# Pairing a minibinder with a strand of dUTP diphosphatase

This site on dUTP diphosphatase poses a twofold chemical problem. The target strand from Lys105 to Pro111 offers backbone hydrogen bonds to a partner strand, while the surrounding loops mix charged groups with nonpolar surfaces. A binder must pair with the one and suit the other.

Target sequence: MLLKFKRLHEDAVPPIRQHDTDAGFDLTAHTIERDEQRPNILRIRTGIALEIPKGHVGLIFPRSSIYKTGLTLRNSVGVIDSGYRGEVMALFRTDKSSYEKEGDKTVYTVPIKYKTGDRCCQLVVLKLSEITEAQEVQTLGESDRGEGGFGSTGEGKKT

Starting binder, 65 residues: GSYQYAIIVVWKMGNKLYVVITIKDQDTDEILKQMIIIRQKDDKGKTEYPIQVKTFDKDGNLIKQ

Predicted complex (target, then binder):
């Protein structure tokens, strides 16, 4: 199965799956900007849009190397619905900043540890279950955890 | 390209919070972009919201308001 994508800019980098055993695709930073409403938020635009197939979801995760950046993926885990056709982006919160006082002003100096061309997050595409509706019930069915756990044939109790 | 850094200057005056963000090239220290943000608390003092946002390019031209 192929992941369909569109470049929104000619120099945008396609989603890249490095190894056939990888769970996801690396996404590459195209445009890096500060959020206008929350200045501690770094917004990284990928310059691509996706067509996630119906019955599937795209999930945006941090890369394992994020611990080196002083950033946290703010919208973690990012959810991309199959109907979304806009630019894929990731929002990061800056975890810590040095500061100095200059009179009544506070001055932060904040390194930005991603740049255009860096791989900044990863996309995992998963198939959704058939569950489409939530039903409130008064009681839940019994589950057999047993002394050996669910060690029988994996069948649950039937009523 | 080069990594960047931000200088973020914050101060209060009355019920307003002023934030100036300057984005610089880490290698050259040249200004790449500047944002000026004024935030105000609501009447109950619990929520701050932006009342003005201006973005300037490297040449000082207003590019977003």
């Amino acid at each position: 199965m192929l992941l369909k994508f569109k470049r929104l800019h000619e120099d945008a980098v396609p989603p890249i799956r490095q190894h056939d055993t990888d769970a996801g695709f690396d996404l590459t930073a195209h445009t890096i900007e500060r959020d206008e409403q929350r200045p501690n938020i770094l917004r990284i635009r990928t310059g691509i849009a996706l067509e996630i197939p119906k019955g599937h979801v795209g999930l945006i995760f941090p890369r394992s190397s994020i611990y080196k950046t002083g950033l946290t993926l703010r919208n973690s885990v990012g959810v991309i619905d199959s109907g979304y056709r806009g630019e894929v982006m990731a929002l990061f919160r800056t975890d810590k900043s040095s500061y100095e006082k200059e009179g009544d002003k506070t001055v932060y100096t904040v390194p930005i540890k991603y740049k255009t061309g860096d791989r900044c997050c990863q996309l995992v595409v998963l198939k959704l279950s058939e569950i489409t509706e939530a039903q409130e019930v008064q009681t839940l069915g019994e589950s057999d955890r047993g002394e050996g756990g669910f060690g029988s044939t994996g069948e649950g109790k039937k009523t | 390209g080069s990594y960047q850094y931000a200088i973020i200057v914050v101060w209060k005056m009355g019920n307003k919070l002023y934030v100036v963000i300057t984005i610089k090239d880490q290698d050259t220290d040249e200004i790449l972009k500047q944002m000026i943000i004024i935030r105000q608390k609501d009447d109950k003092g619990k929520t701050e919201y932006p009342i003005q946002v201006k973005t300037f390019d490297k040449d000082g031209n207003l590019i977003k308001q």

All structures and outcomes here come from prediction, and none has been measured. Each mutant is made from the best design so far and compared with it. Edits always refer to the binder.

## 1. p.Trp11Tyr

What does a smaller aromatic do in the first strand? The edit is predicted to be neutral and is not kept. Tyrosine lies against target Lys105 as tryptophan does, suggesting that either ring can cover the lysine's hydrocarbon stem.

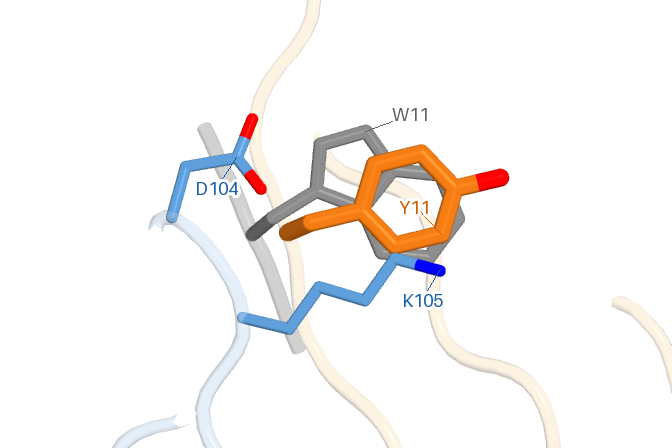
The p.Trp11Tyr edit near target Asp104 and Lys105, with the old side chain gray, the new one orange and target residues blue. Throughout, dashed lines are the polar contacts of just the one model drawn; the text follows the consensus of the predictions, so the two can differ.

## 2. p.Met35Tyr

How does a ring compare with methionine in the third strand? This mutant scores above the start and becomes the best design so far. Methionine rests on target Glu36, whereas tyrosine reaches target Arg34 and Pro39, whose flat guanidinium and nonpolar ring plausibly suit an aromatic. Elsewhere, binder Ile8, Ile23 and Gln26 gain contacts with target Lys96, Arg34 and Lys113, respectively, while binder Arg39 and Pro50 let go of target Gln37.

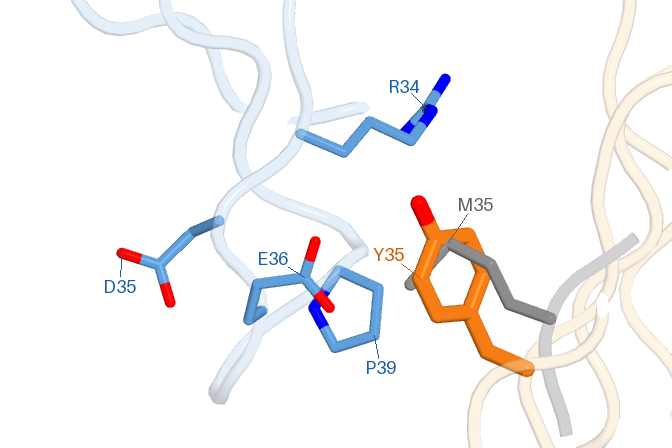
The p.Met35Tyr edit with target Arg34, Asp35, Glu36 and Pro39.

## 3. p.Gln4Met/p.Ile23Asn

What if the first strand loses an amide and the second gains one? The pair is predicted to be strongly deleterious. Met4 keeps the backbone bond to target Ile112 and adds packing there and on target Ile32, but Asn23 only grazes target Arg34, where isoleucine made firm contact. Binder Gly1 and Tyr3 also lose their hydrogen bonds to the target. Either edit could be responsible.

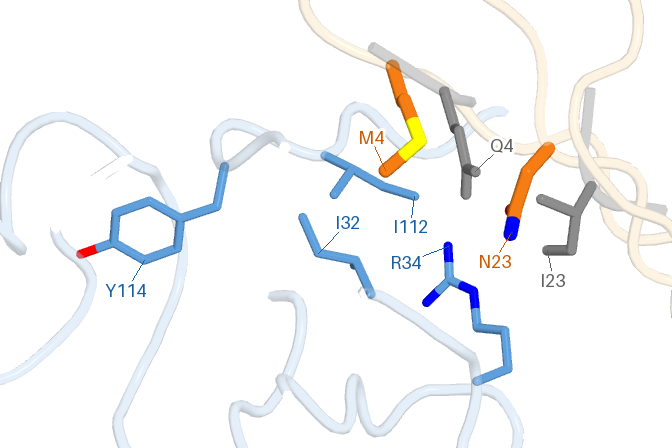
The p.Gln4Met/p.Ile23Asn edits with target Ile32, Arg34, Ile112 and Tyr114.

## 4. p.Ala6Gly/p.Lys64Pro

What follows from glycine in the first strand and proline in the tail? The mutant scores far below the best design so far. Gly6 retains the backbone bond to target Val110, but binder Tyr5 and Ile7 slip off target Thr109. Pro64 gives up lysine's contact with target Glu36. Glycine's flexibility may loosen the strand, though the edits are not tested separately.

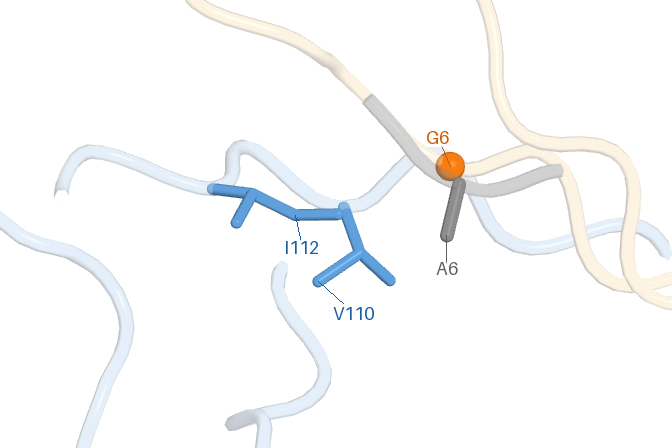
The p.Ala6Gly edit with target Val110 and Ile112.

## 5. p.Ile8Thr/p.Ile21Trp

How do a small polar residue and a bulky aromatic fare in place of these isoleucines? Together they are predicted to be very harmful. Thr8 stays paired with target Tyr108 but leaves target Lys96. In the second strand, Trp21 extends beyond target Pro39 to Arg34 and Asp35. Lost nonpolar surface at 8 or crowding at 21 could outweigh that wider reach.

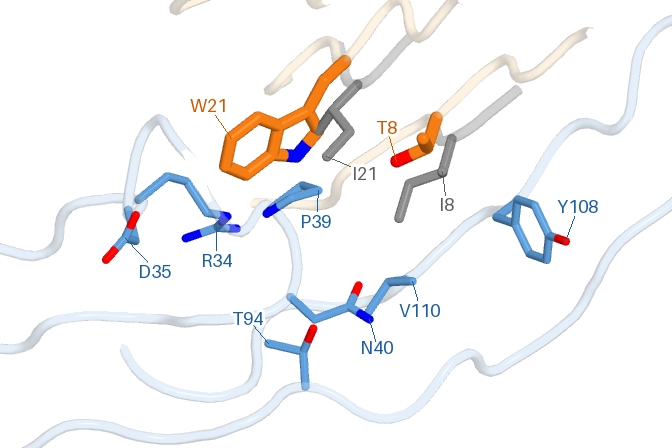
The p.Ile8Thr/p.Ile21Trp edits with target Arg34, Asp35, Pro39, Tyr108 and nearby residues.

## 6. p.Gln4Asn/p.Ile8Leu

What do two conservative swaps in the first strand do? They score below the best design so far. Backbone bonds to target Ile112 and Tyr108 survive, but Leu8 misses target Lys96, and binder Ile7 leaves target Thr109. Leucine and asparagine both favor strands less than the residues they replace, so either may contribute.

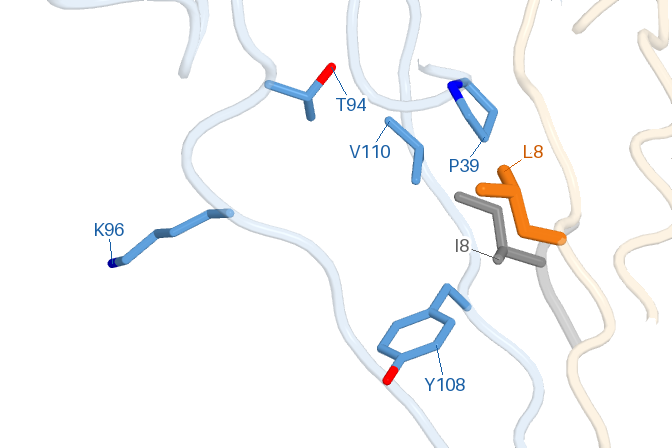
The p.Ile8Leu edit with target Lys96, Tyr108, Val110 and nearby residues.

## 7. p.Gln4Ala/p.Ala6Glu

What happens when position 4 shrinks and position 6 takes a charge? The prediction is strongly deleterious. Both keep their backbone bonds, and Glu6 adds a salt bridge to target Arg34, which binder Ile23 no longer covers. The glutamate also presses against target Val110 and Ile112. Stripping water from a charge in such nonpolar company may cost more than the bridge repays, although Ala4 could share the blame.

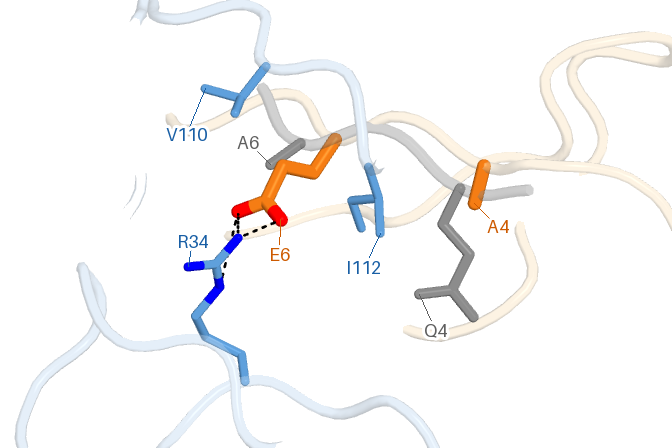
The p.Gln4Ala/p.Ala6Glu edits with target Arg34, Val110 and Ile112.

## 8. p.Ile8Gln

How does glutamine serve at position 8? It is predicted to be harmful. Like threonine and leucine, it holds target Tyr108 and loses target Lys96. Among the residues tried here, only isoleucine is both fully nonpolar and branched next to the backbone, a combination that probably steadies the strand.

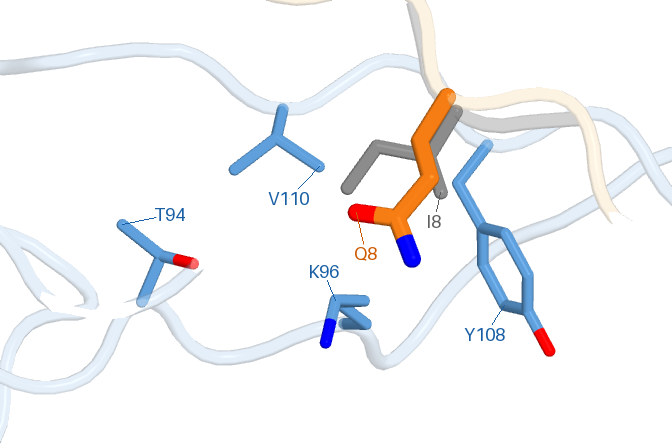
The p.Ile8Gln edit with target Thr94, Lys96, Tyr108 and Val110.

## 9. p.Tyr3Asp/p.Gln4Met

What comes of an acid in the opening loop with methionine beside it? The mutant scores far below the best design so far, and its placement on the target is uncertain. The original Tyr3 nestles among target Lys113, Tyr114, Lys115 and Asp118, hydrogen-bonding to the last. Aspartate lacks the ring and might repel target Asp118, but the part played by Met4 is unresolved.

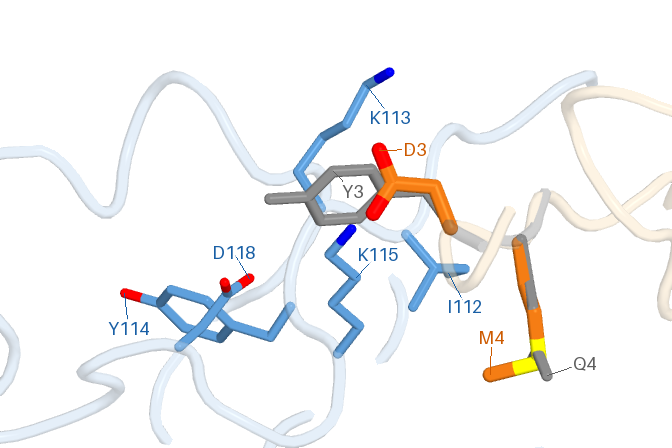
The p.Tyr3Asp/p.Gln4Met mutant laid onto the earlier design's pose, with target Ile112 to Lys115 and Asp118.

## 10. p.Ile7Met

What does an unbranched chain do at position 7? The edit is predicted to be harmless but brings no gain, so isoleucine stays. Contact shifts along the paired strand from target Thr109 to Val107, apparently an even trade.

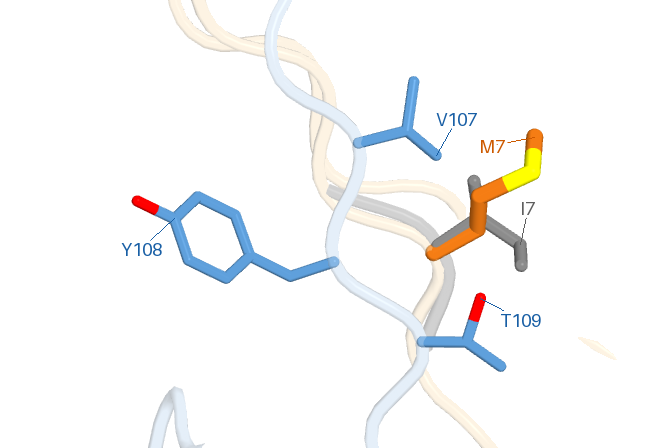
The p.Ile7Met edit with target Val107, Tyr108 and Thr109.

## 11. p.Tyr3Ile

How does an aliphatic side chain compare with tyrosine at position 3? It is predicted to be highly deleterious. Isoleucine merely brushes target Ile112, abandoning all of tyrosine's partners, and binder Gly1 loses its bond to target Lys115. Nonpolar character alone seems insufficient here.

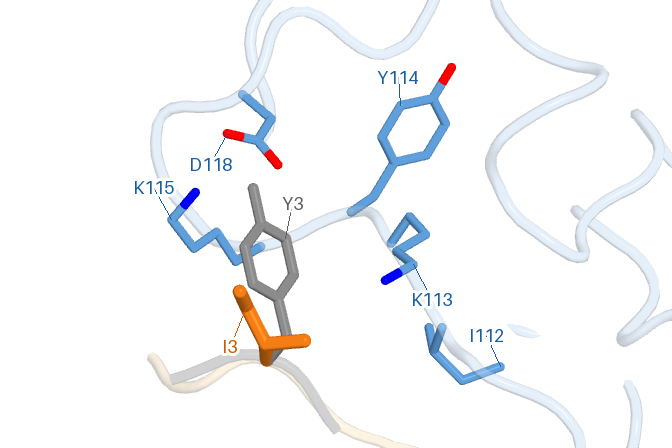
The p.Tyr3Ile edit with target Ile112 to Lys115 and Asp118.

## 12. p.Tyr3Glu

And glutamate at the same position? This mutant scores far below the best design so far. Glu3 forms a salt bridge with target Lys113, but tyrosine's packing and its bond to target Asp118 disappear, as does the bond from binder Gly1. An exposed ion pair is probably a poor substitute for a well-seated ring.

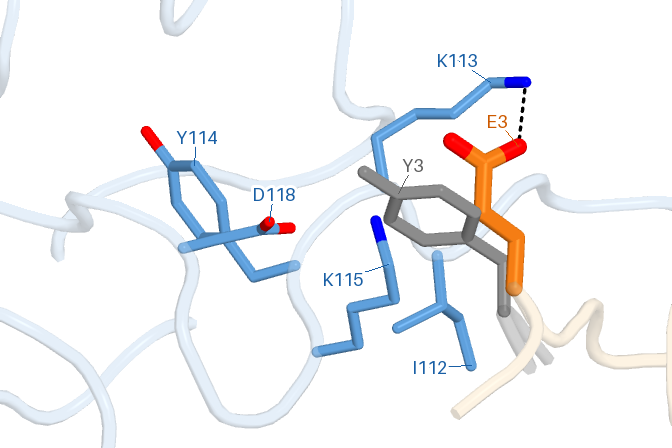
The p.Tyr3Glu edit with target Ile112 to Lys115 and Asp118.

## 13. p.Tyr3Glu/p.Ile7Ser

What if that glutamate comes with serine in the first strand? The combination is predicted to be severely harmful, and no reliable binding arrangement emerges. Glu3 is costly by itself, and removing isoleucine's bulk from target Thr109 may unsettle the complex further.

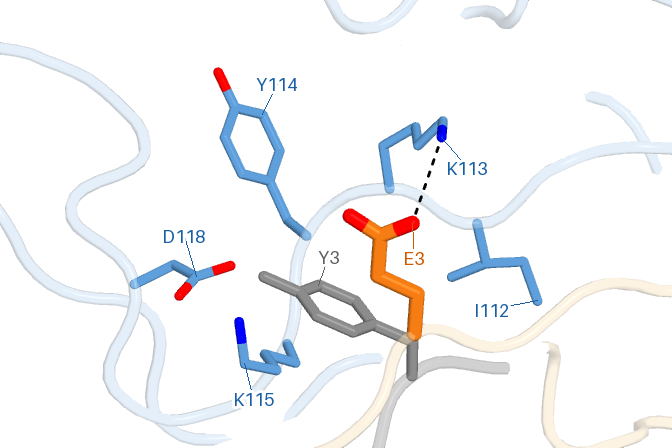
The p.Tyr3Glu edit with target Ile112 to Lys115 and Asp118.

## 14. p.Tyr3Val/p.Trp11Glu

What results from replacing the aromatics at both ends of the first strand? The score falls far below that of the best design so far. The docking is too uncertain to show whether Glu11 pairs with target Lys105. Valine presumably shares isoleucine's shortcomings at position 3, but its effect is not isolated.

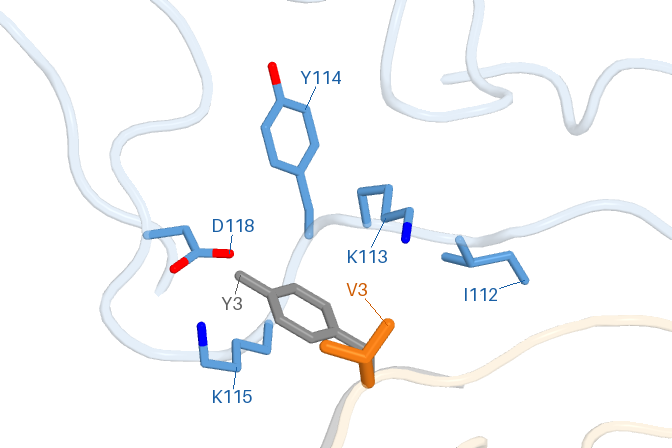
The p.Tyr3Val edit with target Ile112 to Lys115 and Asp118.

## 15. p.Ile21Val

What does trimming one carbon from the second strand do? The edit is predicted to be deleterious. Valine still meets target Pro39, yet binder Tyr3, Gln26 and Val53 lose contacts with target Asp118, Lys113 and Gln37, respectively. Looser packing may shift the binder, though the local contacts do not explain the result.

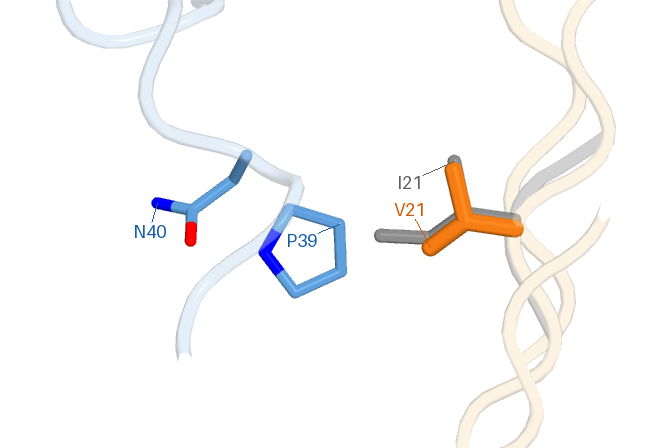
The p.Ile21Val edit with target Pro39 and Asn40.

## 16. p.Lys12Glu

How does a charge reversal late in the first strand fare? It scores below the best design so far. Lysine only skims target Asp104, and glutamate has no lasting partner. Repulsion between the acids is a possible cause, since charges act at a distance.

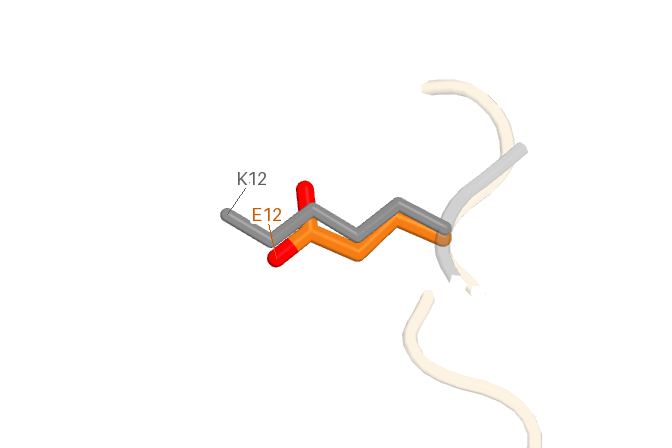
The p.Lys12Glu edit, with no target residue close enough to be drawn.

## 17. p.Ile37Tyr/p.Lys64Ser

What about tyrosine in the third strand with serine in the tail? The pair is predicted to be beneficial and becomes the best design so far. Tyr37 keeps isoleucine's contact with target Pro39, adds target Gln37, and hydrogen-bonds to the backbone of target Asp35. Binder Tyr35 gains a bond to the backbone of target Arg34, while Ser64 releases target Glu36. The new ring is the likelier cause, although neither edit is tested alone. The contacts with target Lys96 and Lys113 gained in mutant 2 vanish, so they appear dispensable.

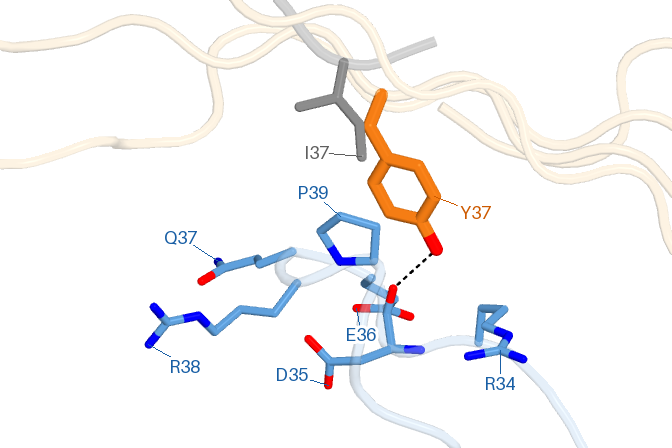
The p.Ile37Tyr edit with target Arg34 through Pro39.

## 18. p.Tyr5Trp

What does a larger ring do at position 5? It is predicted to be neutral and is not adopted. Tryptophan spreads from target Thr109 onto Val110 and Pro111, but binder Val19 leaves target Pro39, and binder Tyr35 loses its new hydrogen bond. The gains and losses may cancel.

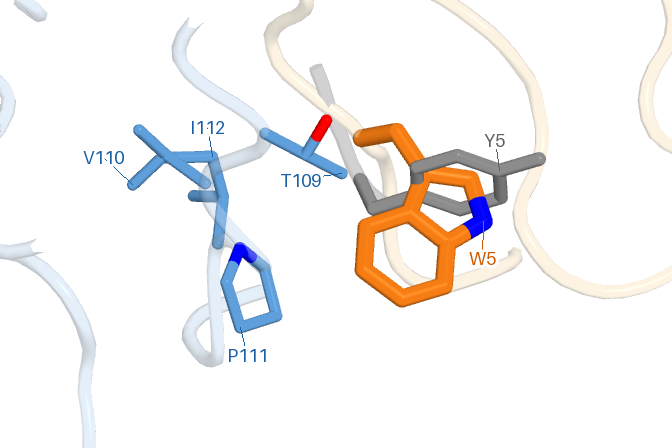
The p.Tyr5Trp edit with target Thr109 through Ile112.

## What this target wants

The best design overall is mutant 17, carrying p.Met35Tyr/p.Ile37Tyr/p.Lys64Ser. It scores above the start, and its interface is predicted with confidence.

Final sequence: GSYQYAIIVVWKMGNKLYVVITIKDQDTDEILKQYIYIRQKDDKGKTEYPIQVKTFDKDGNLISQ

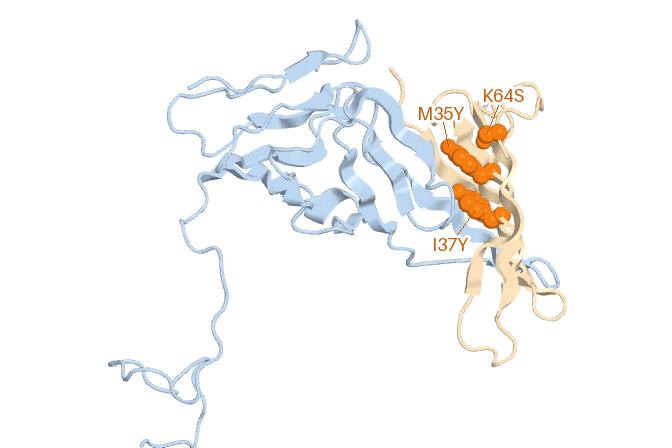
The final complex, with the target pale blue, the binder pale orange and side chains that differ from the start as orange spheres.

The predictions favor a binder strand whose positions 4, 6, 8 and 10 pair with the backbone of target Ile112, Val110, Tyr108 and Thr106. Isoleucine is preferred at 8. Glutamine at 4 and alanine at 6 are the safer choices, though both are changed only alongside other edits. Positions 5 and 11 accept tyrosine or tryptophan, and 7 accepts isoleucine or methionine.

On the flanks, the predictions favor tyrosines, which offer both a ring and a hydroxyl: at binder position 3 against the target's Lys113 to Asp118 loop, and at 35 and probably 37 against its Arg34 to Pro39 loop, supported by isoleucine at 21. They disfavor aliphatic or acidic residues at 3, glutamine at 8, glutamate at 12, valine at 21, and salt bridges gained at the expense of packing.